Designing a minibinder for an archaeal exosome protein

The target is an exosome protein from Candidatus Woesearchaeota.

Target sequence: MKLAHLVRVTVFVKPEEDDVAVWQALLGLFPFDLAAQKIAVSQKTVIGFEEKKIRILTVELSRQKNINDFLAALMERLGEDGRRLLLSQAESRLDEGNHFFLRLLKPALLRGEYQLTDAGDCYHIKISVAAYPGTREQALESVKGIVGLGSGVAAASSV

Starting binder: MKEFRKELKEMDDEDEIEFFLKFLIDEFIEKLRKGELSEEERKEYIEMIRAIIDALKKKREEKR

Predicted structure:
């Protein structure tokens, strides 16, 4: 079942940060080897004051297996409390274009912890939700399906 | 600043620009709170934030 068309993960690297650590935590979000899947980490640099650089790292998933594997891992790692929070906020996180947003606190992720945040110093995850028909109501059902991937029950329910 | 505005034009996703804005505002506030900004740095943050807001307005005008 198709729940999402696209996933994009974005993080900014501050000039003073260990960019290797930020990069490694980005790779750690994916339960597969990006290089083996021929998925690049896109990198842009924005030059600010005194020639200090802010690096923008982006990973985009478009193949359905990679999307599903990423979402299942993400929702599992968020835990029951995180999934419950996302569901309670689903209306506010789903925009008019059927994009569902969540942010993982960067300091927490660098420690291996998946902590939802509203702060800008985060790993920003944009999920382009699949809905047939393309109504907001169906998109919200797809969000429930995405969050439900983390329970592990969906795969067992068929028997 | 001219290079910064050019780099903003290369960002094609409105949501990405909004995220960049949030990132910079939070960074600015944190550094202000810690007293880590010179007068020149403060002005540059304000100019960058303003440039991003201008870029967002332009993107939104292109939609209808």
């Amino acid at each position: 079942m198709k729940l999402a068309h696209l996933v994009r993960v974005t993080v900014f690297v501050k000039p003073e940060e260990d960019d290797v650590a930020v990069w490694q935590a980005l790779l750690g979000l994916f339960p597969f080897d990006l290089a083996a899947q021929k998925i690049a980490v896109s990198q842009k640099t924005v030059i600010g004051f005194e020639e200090k650089k802010i690096r923008i790292l982006t990973v985009e998933l478009s193949r359905q297996k990679n999307i599903n594997d990423f979402l299942a891992a993400l929702m599992e790692r968020l835990g029951e409390d995180g999934r419950r929070l996302l569901l309670s906020q689903a209306e506010s996180r789903l925009d008019e274009g059927n994009h569902f947003f969540l942010r993982l606190l960067k300091p927490a992720l660098l420690r291996g912890e998946y902590q939802l945040t509203d702060a800008g110093d985060c790993y920003h995850i944009k999920i382009s939700v699949a809905a047939y028909p393309g109504t907001r109501e169906q998109a919200l059902e797809s969000v429930k399906g995405i969050v439900g991937l983390g329970s592990g029950v969906a795969a067992a329910s068929s028997v | 600043m001219k290079e910064f505005r050019k780099e903003l034009k290369e960002m094609d996703d409105e949501d990405e620009i909004e995220f960049f804005l949030k990132f910079l505002i939070d960074e600015f506030i944190e550094k202000l709170r810690k007293g880590e900004l010179s007068e020149e740095e403060r002005k540059e943050y304000i100019e960058m934030i303003r440039a991003i807001i201008d870029a967002l307005k332009k993107k939104r005008e292109e939609k209808r």

All structures and binding effects here are computed rather than measured, and they may be mistaken.

1. Problem: Binder Glu16 grazes the target's Arg8, Ile56 and Thr58, while Glu41 brushes target Phe49. What does E16I+E41Q do? Solution: It gives a poorer predicted binder, so the starting design remains the incumbent. Gln41 packs against target Phe49 and hydrogen-bonds to Glu50, while Ile16 only skims target Arg8 and Phe12. These contacts do not explain the decline.

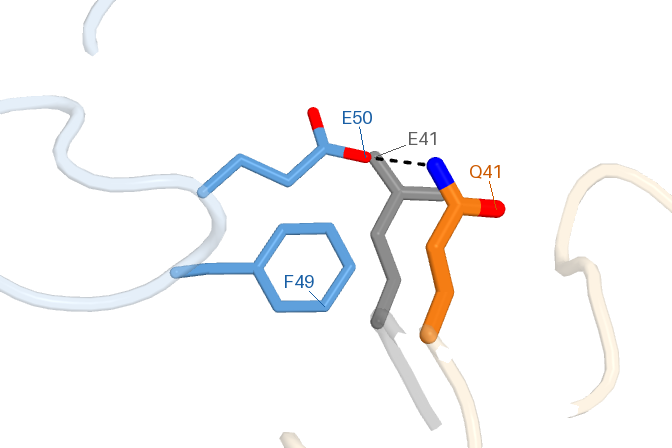
E41Q beside target Phe49 and Glu50, with the old side chain gray, the new one orange and target residues blue. Only one of the repeated predictions is pictured each time, with dashes for its possible hydrogen bonds; a bond that most other predictions lack is treated as absent in the text.

2. Problem: Binder Phe23 rests on the target's Phe12, Lys14, Ile54 and Gly120, and Asp26 hydrogen-bonds to that glycine's backbone. How does F23R+D26N fare? Solution: Predicted binding is far weaker, and no reliable binding arrangement emerges. Arginine may suit this partly hydrophobic patch badly, especially near target Lys14, though Asn26 could share the blame.

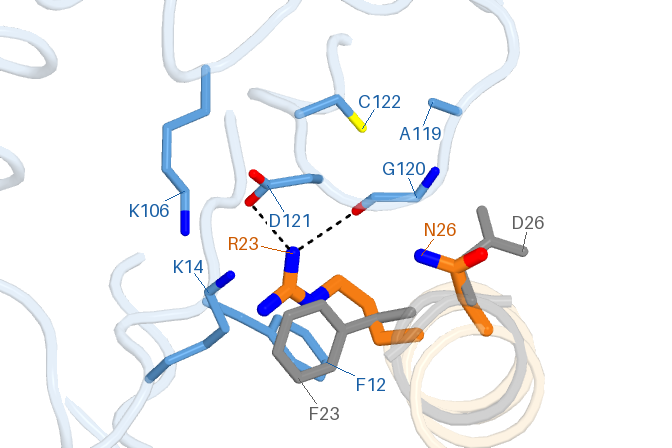
F23R+D26N with target residues including Phe12, Lys14 and Gly120.

3. Problem: Binder Glu16 has only glancing contacts, Phe19 lies against target Thr10, Phe12, Cys122 and His124, and Phe20 meets target Phe12, Val46 and Ile54. What follows from E16I+F19E+F20Y? Solution: Computed binding goes up, and this becomes the incumbent. Ile16 packs against target Phe12. Glu19 still touches that ring, forms a salt bridge with target Arg103 and hydrogen-bonds to His124. Tyr20 keeps the old packing and adds a hydrogen bond to the backbone of target Ile47. Pairing polar groups while retaining packing probably helps, but no single swap can take the credit.

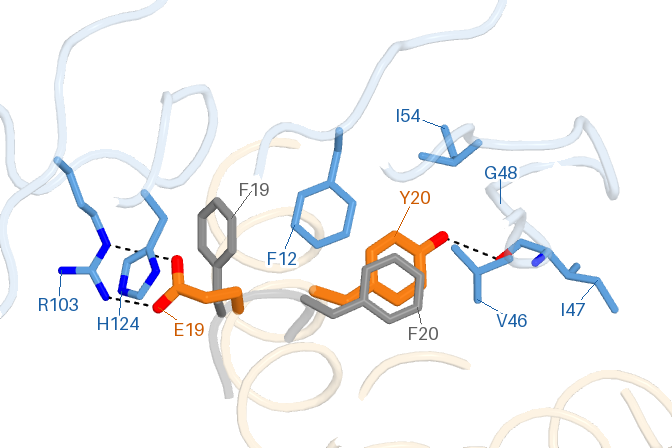
F19E+F20Y with target residues including Phe12, Ile47, Arg103 and His124.

4. Problem: Binder Glu3 just reaches target Ile47, and Lys31 just reaches target Phe49. What about E3L+K31R? Solution: The pair is expected to hurt and is dropped. Leu3 now sits against target Ile47 and Arg31 stays marginal, so the contacts offer no clear cause.

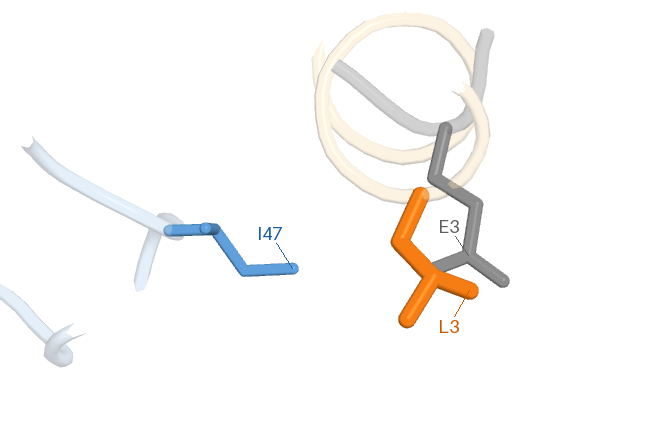
E3L next to target Ile47.

5. Problem: Binder Glu3 brushes target Ile47. Glu7 lies along target Val46 and Ile47, hydrogen-bonding to the latter's backbone, and Glu41 touches target Phe49 near the like-charged Glu50. What happens with E3L+E7S+E41Q? Solution: The trio is predicted to diminish binding greatly. The binder docks differently, and none of the new residues keeps a stable contact with the target. Removing three negative charges together may favor another arrangement.

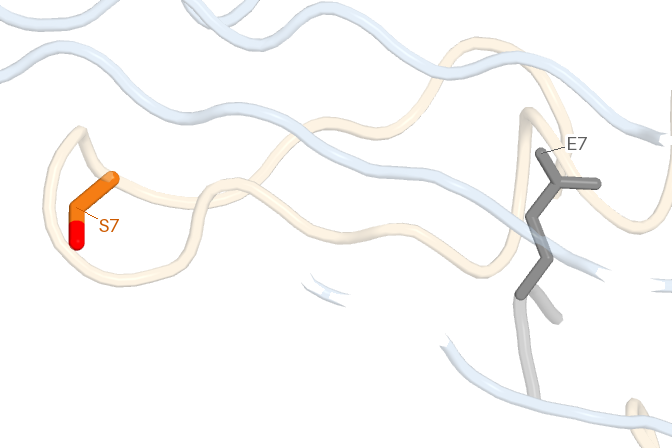
E7S with the old binder superimposed on the new pose, and no target residue near enough to draw.

6. Problem: Binder Phe23 contacts target Phe12, Lys14 and Ile54, while Glu41 contacts target Phe49. How do the aromatic swaps F23Y+E41W fare? Solution: This is a much poorer predicted binder, with no dependable placement on the target. The added hydroxyl or the bulky tryptophan may be hard to accommodate.

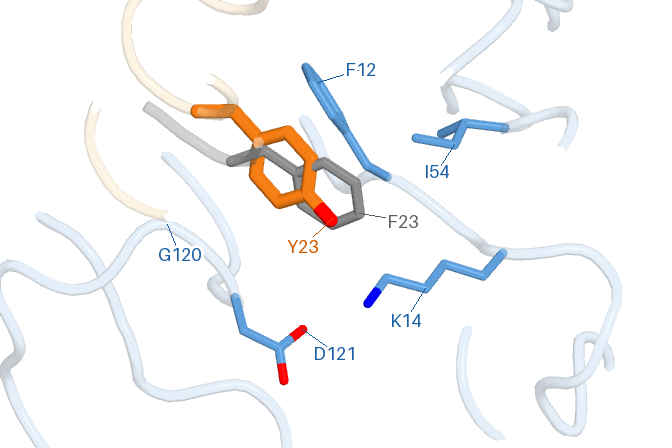
F23Y with target residues including Phe12, Lys14 and Ile54.

7. Problem: Binder Lys22 lies against target Arg103 and the Asp118 to Gly120 loop, hydrogen-bonding to the Asp118 backbone. Glu3 grazes target Ile47. What does E3D+K22I do? Solution: Computed binding goes down. Asp3 remains peripheral, and Ile22 only skims target Arg103 and Gly120. Isoleucine lacks lysine's reach and its amino group, a plausible cost even though binder Asp26 gains packing on the loop.

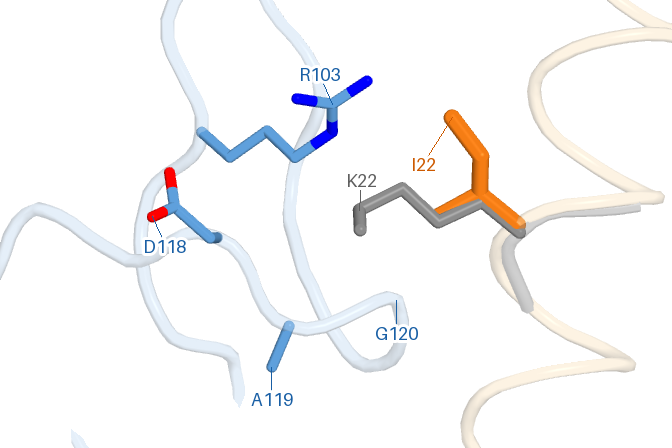
K22I with target Arg103, Asp118, Ala119 and Gly120.

8. Problem: With binder Glu3 at the edge of target Ile47 and Glu41 against target Phe49, what comes of E3W+E41F? Solution: Predicted binding is much weaker. Trp3 finds no lasting partner, and Phe41 meets target Glu50 instead of Phe49. Binder Phe4 loses target Ile47 and Tyr20 loses target Ile54, suggesting that the new rings disturb packing elsewhere.

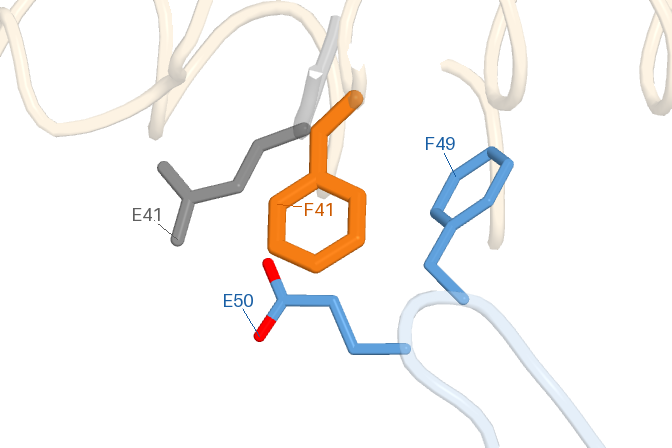
E41F with target Phe49 and Glu50.

9. Problem: Binder Ile25 has no consistent contact with the target, and Lys31 only brushes target Phe49. What does I25T+K31R do? Solution: The result is a better predicted binder and takes over as the incumbent. Neither new residue gains a contact, but binder Phe23 trades target Ile54 for Gly120 and Asp121. The benefit may be indirect, through how the second helix sits. K31R also appeared in trial 4, so its own worth is unclear.

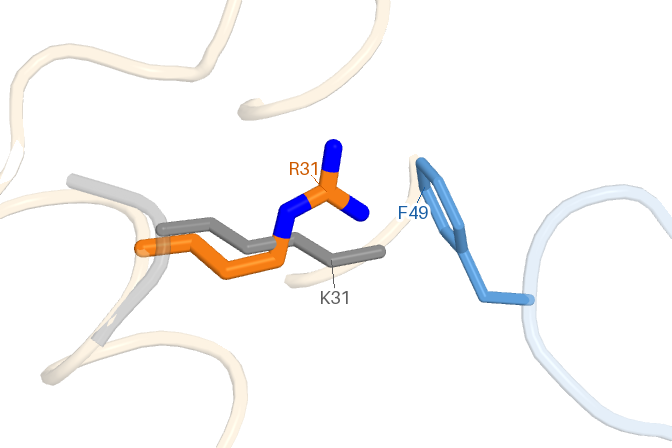
K31R near target Phe49.

10. Problem: Binder Glu19 engages target Phe12, Arg103 and His124, and Glu41 touches target Phe49. How does E19H+E41W compare? Solution: It is predicted to diminish binding. His19 packs against target Thr10, Phe12 and Cys122 and hydrogen-bonds to the Gly120 backbone, but the salt bridge is gone. Trp41 meets target Glu50, while binder Glu44 loses its hold on target Phe49 and Glu50. Either loss could matter.

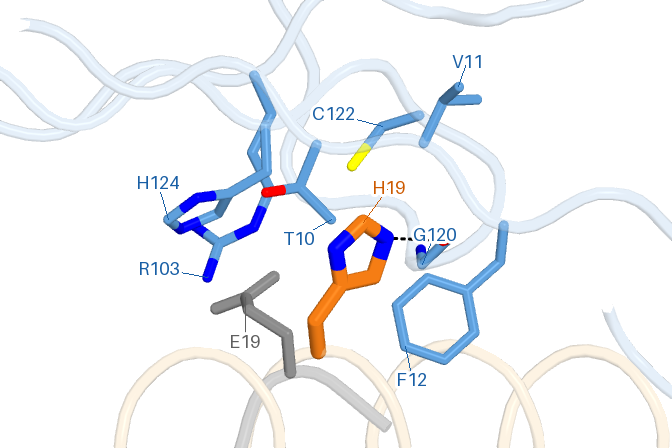
E19H with target residues including Phe12, Arg103, Gly120 and His124.

11. Problem: Binder Asp13 forms a salt bridge with target Arg8, Tyr45 rests on target Phe49, and Met48 covers target Gly48 and Phe49. What about D13A+Y45I+M48F? Solution: Computed binding goes down sharply. Ile45 and Phe48 keep the same partners, but Ala13 cannot pair with target Arg8, which binder Asp15 picks up instead. Binder Glu41 also loses target Phe49, so a poorer fit around that ring may contribute.

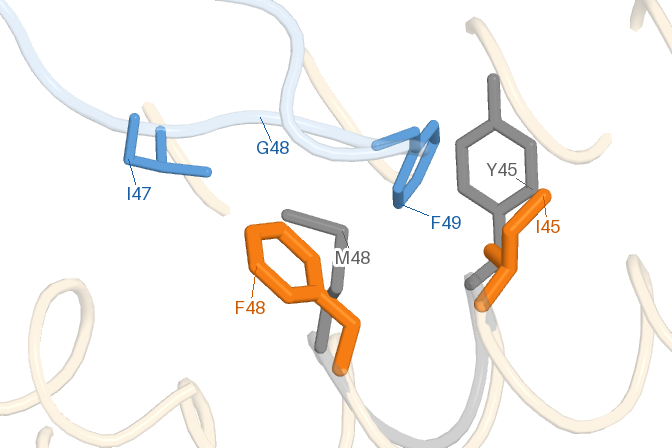
M48F+Y45I with target Ile47, Gly48 and Phe49.

12. Problem: Binder Glu7 holds target Val46 and Ile47, Glu41 touches target Phe49 near Glu50, and Asp54 has no regular partner on the target. What follows from E7S+E41Q+D54E? Solution: This combination is expected to hurt. Ser7 preserves the packing and backbone hydrogen bond, Gln41 adds a hydrogen bond to target Glu50, and binder Glu54 stays uninvolved. The only evident loss is between binder Tyr20 and target Ile54, which may be part of the reason.

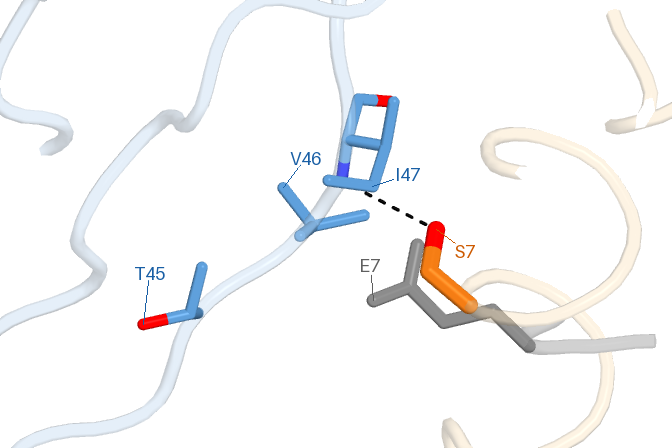
E7S with target Thr45, Val46 and Ile47.

13. Problem: Binder Ile16 now sits on target Thr10 and Ile56. Tyr20 spans target Phe12, Val46, Ile47 and Ile54, and Phe23 meets target Phe12, Lys14, Gly120 and Asp121. What does I16Q+Y20L+F23L do? Solution: It makes a far poorer predicted binder. Gln16 hydrogen-bonds to target Thr10 and Thr58, and Leu23 keeps its neighbors, but Leu20 retains only target Phe12. The new polar bonds probably cannot replace the lost aromatic packing and tyrosine's backbone hydrogen bond.

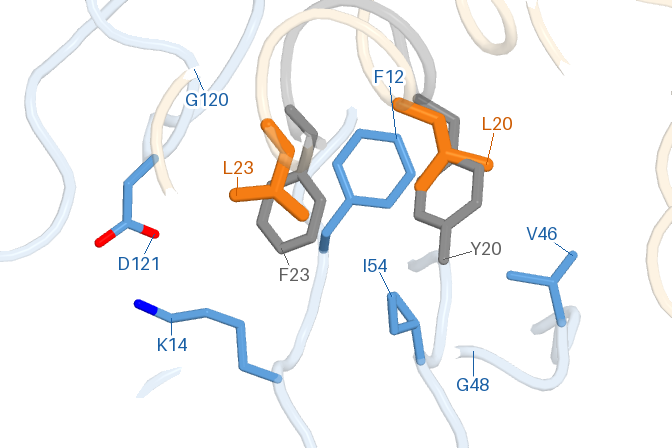
F23L+Y20L with target residues including Phe12, Lys14, Val46 and Ile54.

14. Problem: Binder Glu7 runs along target Val46 and Ile47, and Asp13 pairs with target Arg8. How does E7S+D13Y fare? Solution: Predicted binding is weaker. Ser7 keeps the backbone hydrogen bond but packs only against target Val46. Tyr13 leans on target Arg8 without a negative charge, likely a poor exchange for the salt bridge.

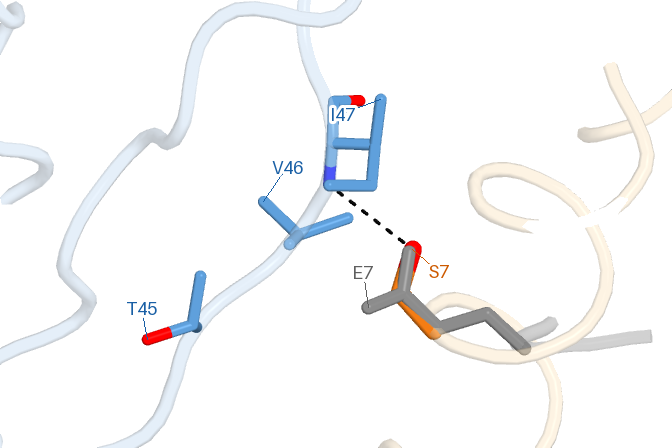
E7S beside target Thr45, Val46 and Ile47.

15. Problem: Binder Glu7 and Asp26 hydrogen-bond to the backbones of target Ile47 and Gly120, respectively, and Tyr45 touches target Phe49. What happens with E7D+D26H+Y45L? Solution: These swaps are expected to hurt badly. Asp7 keeps its hydrogen bond and Leu45 its partner, but His26 packs against target Gly120 and Asp121 without the old bond. Binder Phe4, Ile16 and Tyr20 each lose an isoleucine contact on the target, suggesting a broadly looser fit.

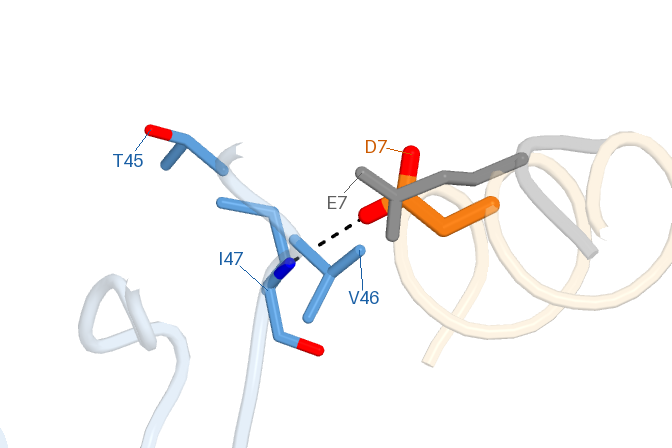
E7D alongside target Thr45, Val46 and Ile47.

16. Problem: Binder Phe4 touches target Ile47, Phe23 bridges target Phe12, Lys14, Gly120 and Asp121, and Glu41 meets target Phe49 near Glu50. What does F4V+F23Y+E41R do? Solution: Computed binding goes down steeply. Val4 keeps its partner and Arg41 forms a salt bridge with target Glu50, but Tyr23 leaves target Gly120 and Asp121 for Ile54. Binder Ile16, Tyr20 and Lys22 also shed contacts, so one new charge pair probably cannot offset the disturbance along the second helix.

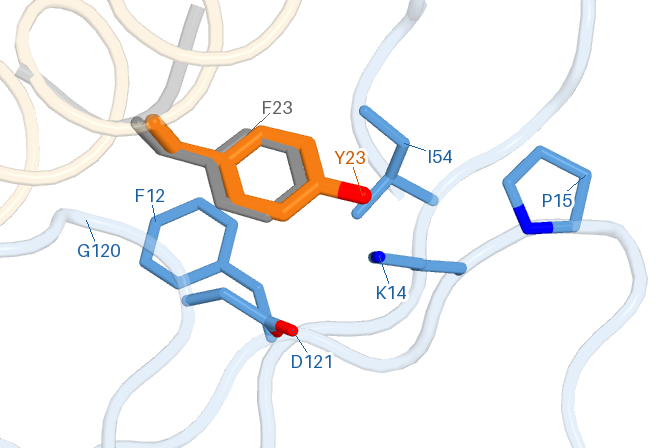
F23Y with target residues including Phe12, Lys14, Ile54 and Gly120.

The best design is the incumbent from trial 9, carrying E16I+F19E+F20Y+I25T+K31R. It is a far better predicted binder than the start, and its interface is modelled with confidence.

Final binder: MKEFRKELKEMDDEDIIEEYLKFLTDEFIERLRKGELSEEERKEYIEMIRAIIDALKKKREEKR

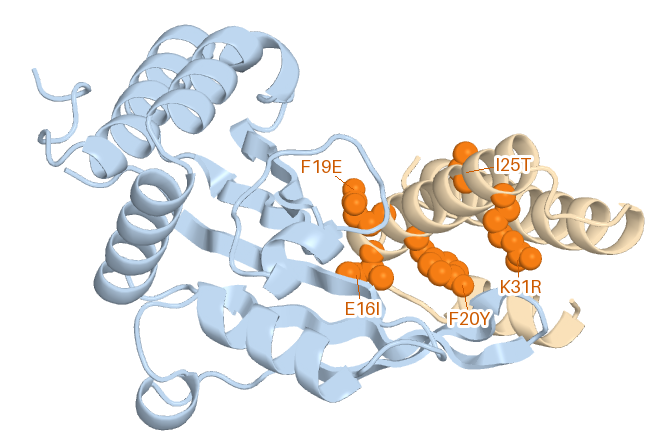
The final complex, with the target pale blue, the binder pale orange and side chains that differ from the start as orange spheres.

What does this target want? The predictions favor hydrophobic packing on its strands, with polar groups placed where they find partners. The binder's second helix supplies isoleucine at 16 for target Thr10 and Ile56, tyrosine at 20 for target Phe12, Val46, Ile54 and the Ile47 backbone, and phenylalanine at 23 between target Phe12, Lys14 and the Gly120 loop. Acidic binder residues at 13, 15 and 19 pair with target Arg8, Lys126 and Arg103, respectively, while binder Lys22 and Asp26 hydrogen-bond to that loop's backbone. Binder Phe4 and Glu7 hold target Ile47, and binder Glu41, Glu44, Tyr45 and Met48 surround target Phe49.

The predictions argue against replacing binder Phe23 or Tyr45, shortening Glu7, or giving up the salt bridges at 13 and 19. They also favor leaving binder Glu3 and Glu41 alone, despite the former's faint contact and the latter's like-charged neighbor. Because every trial combines swaps, these preferences are inferences from patterns across designs.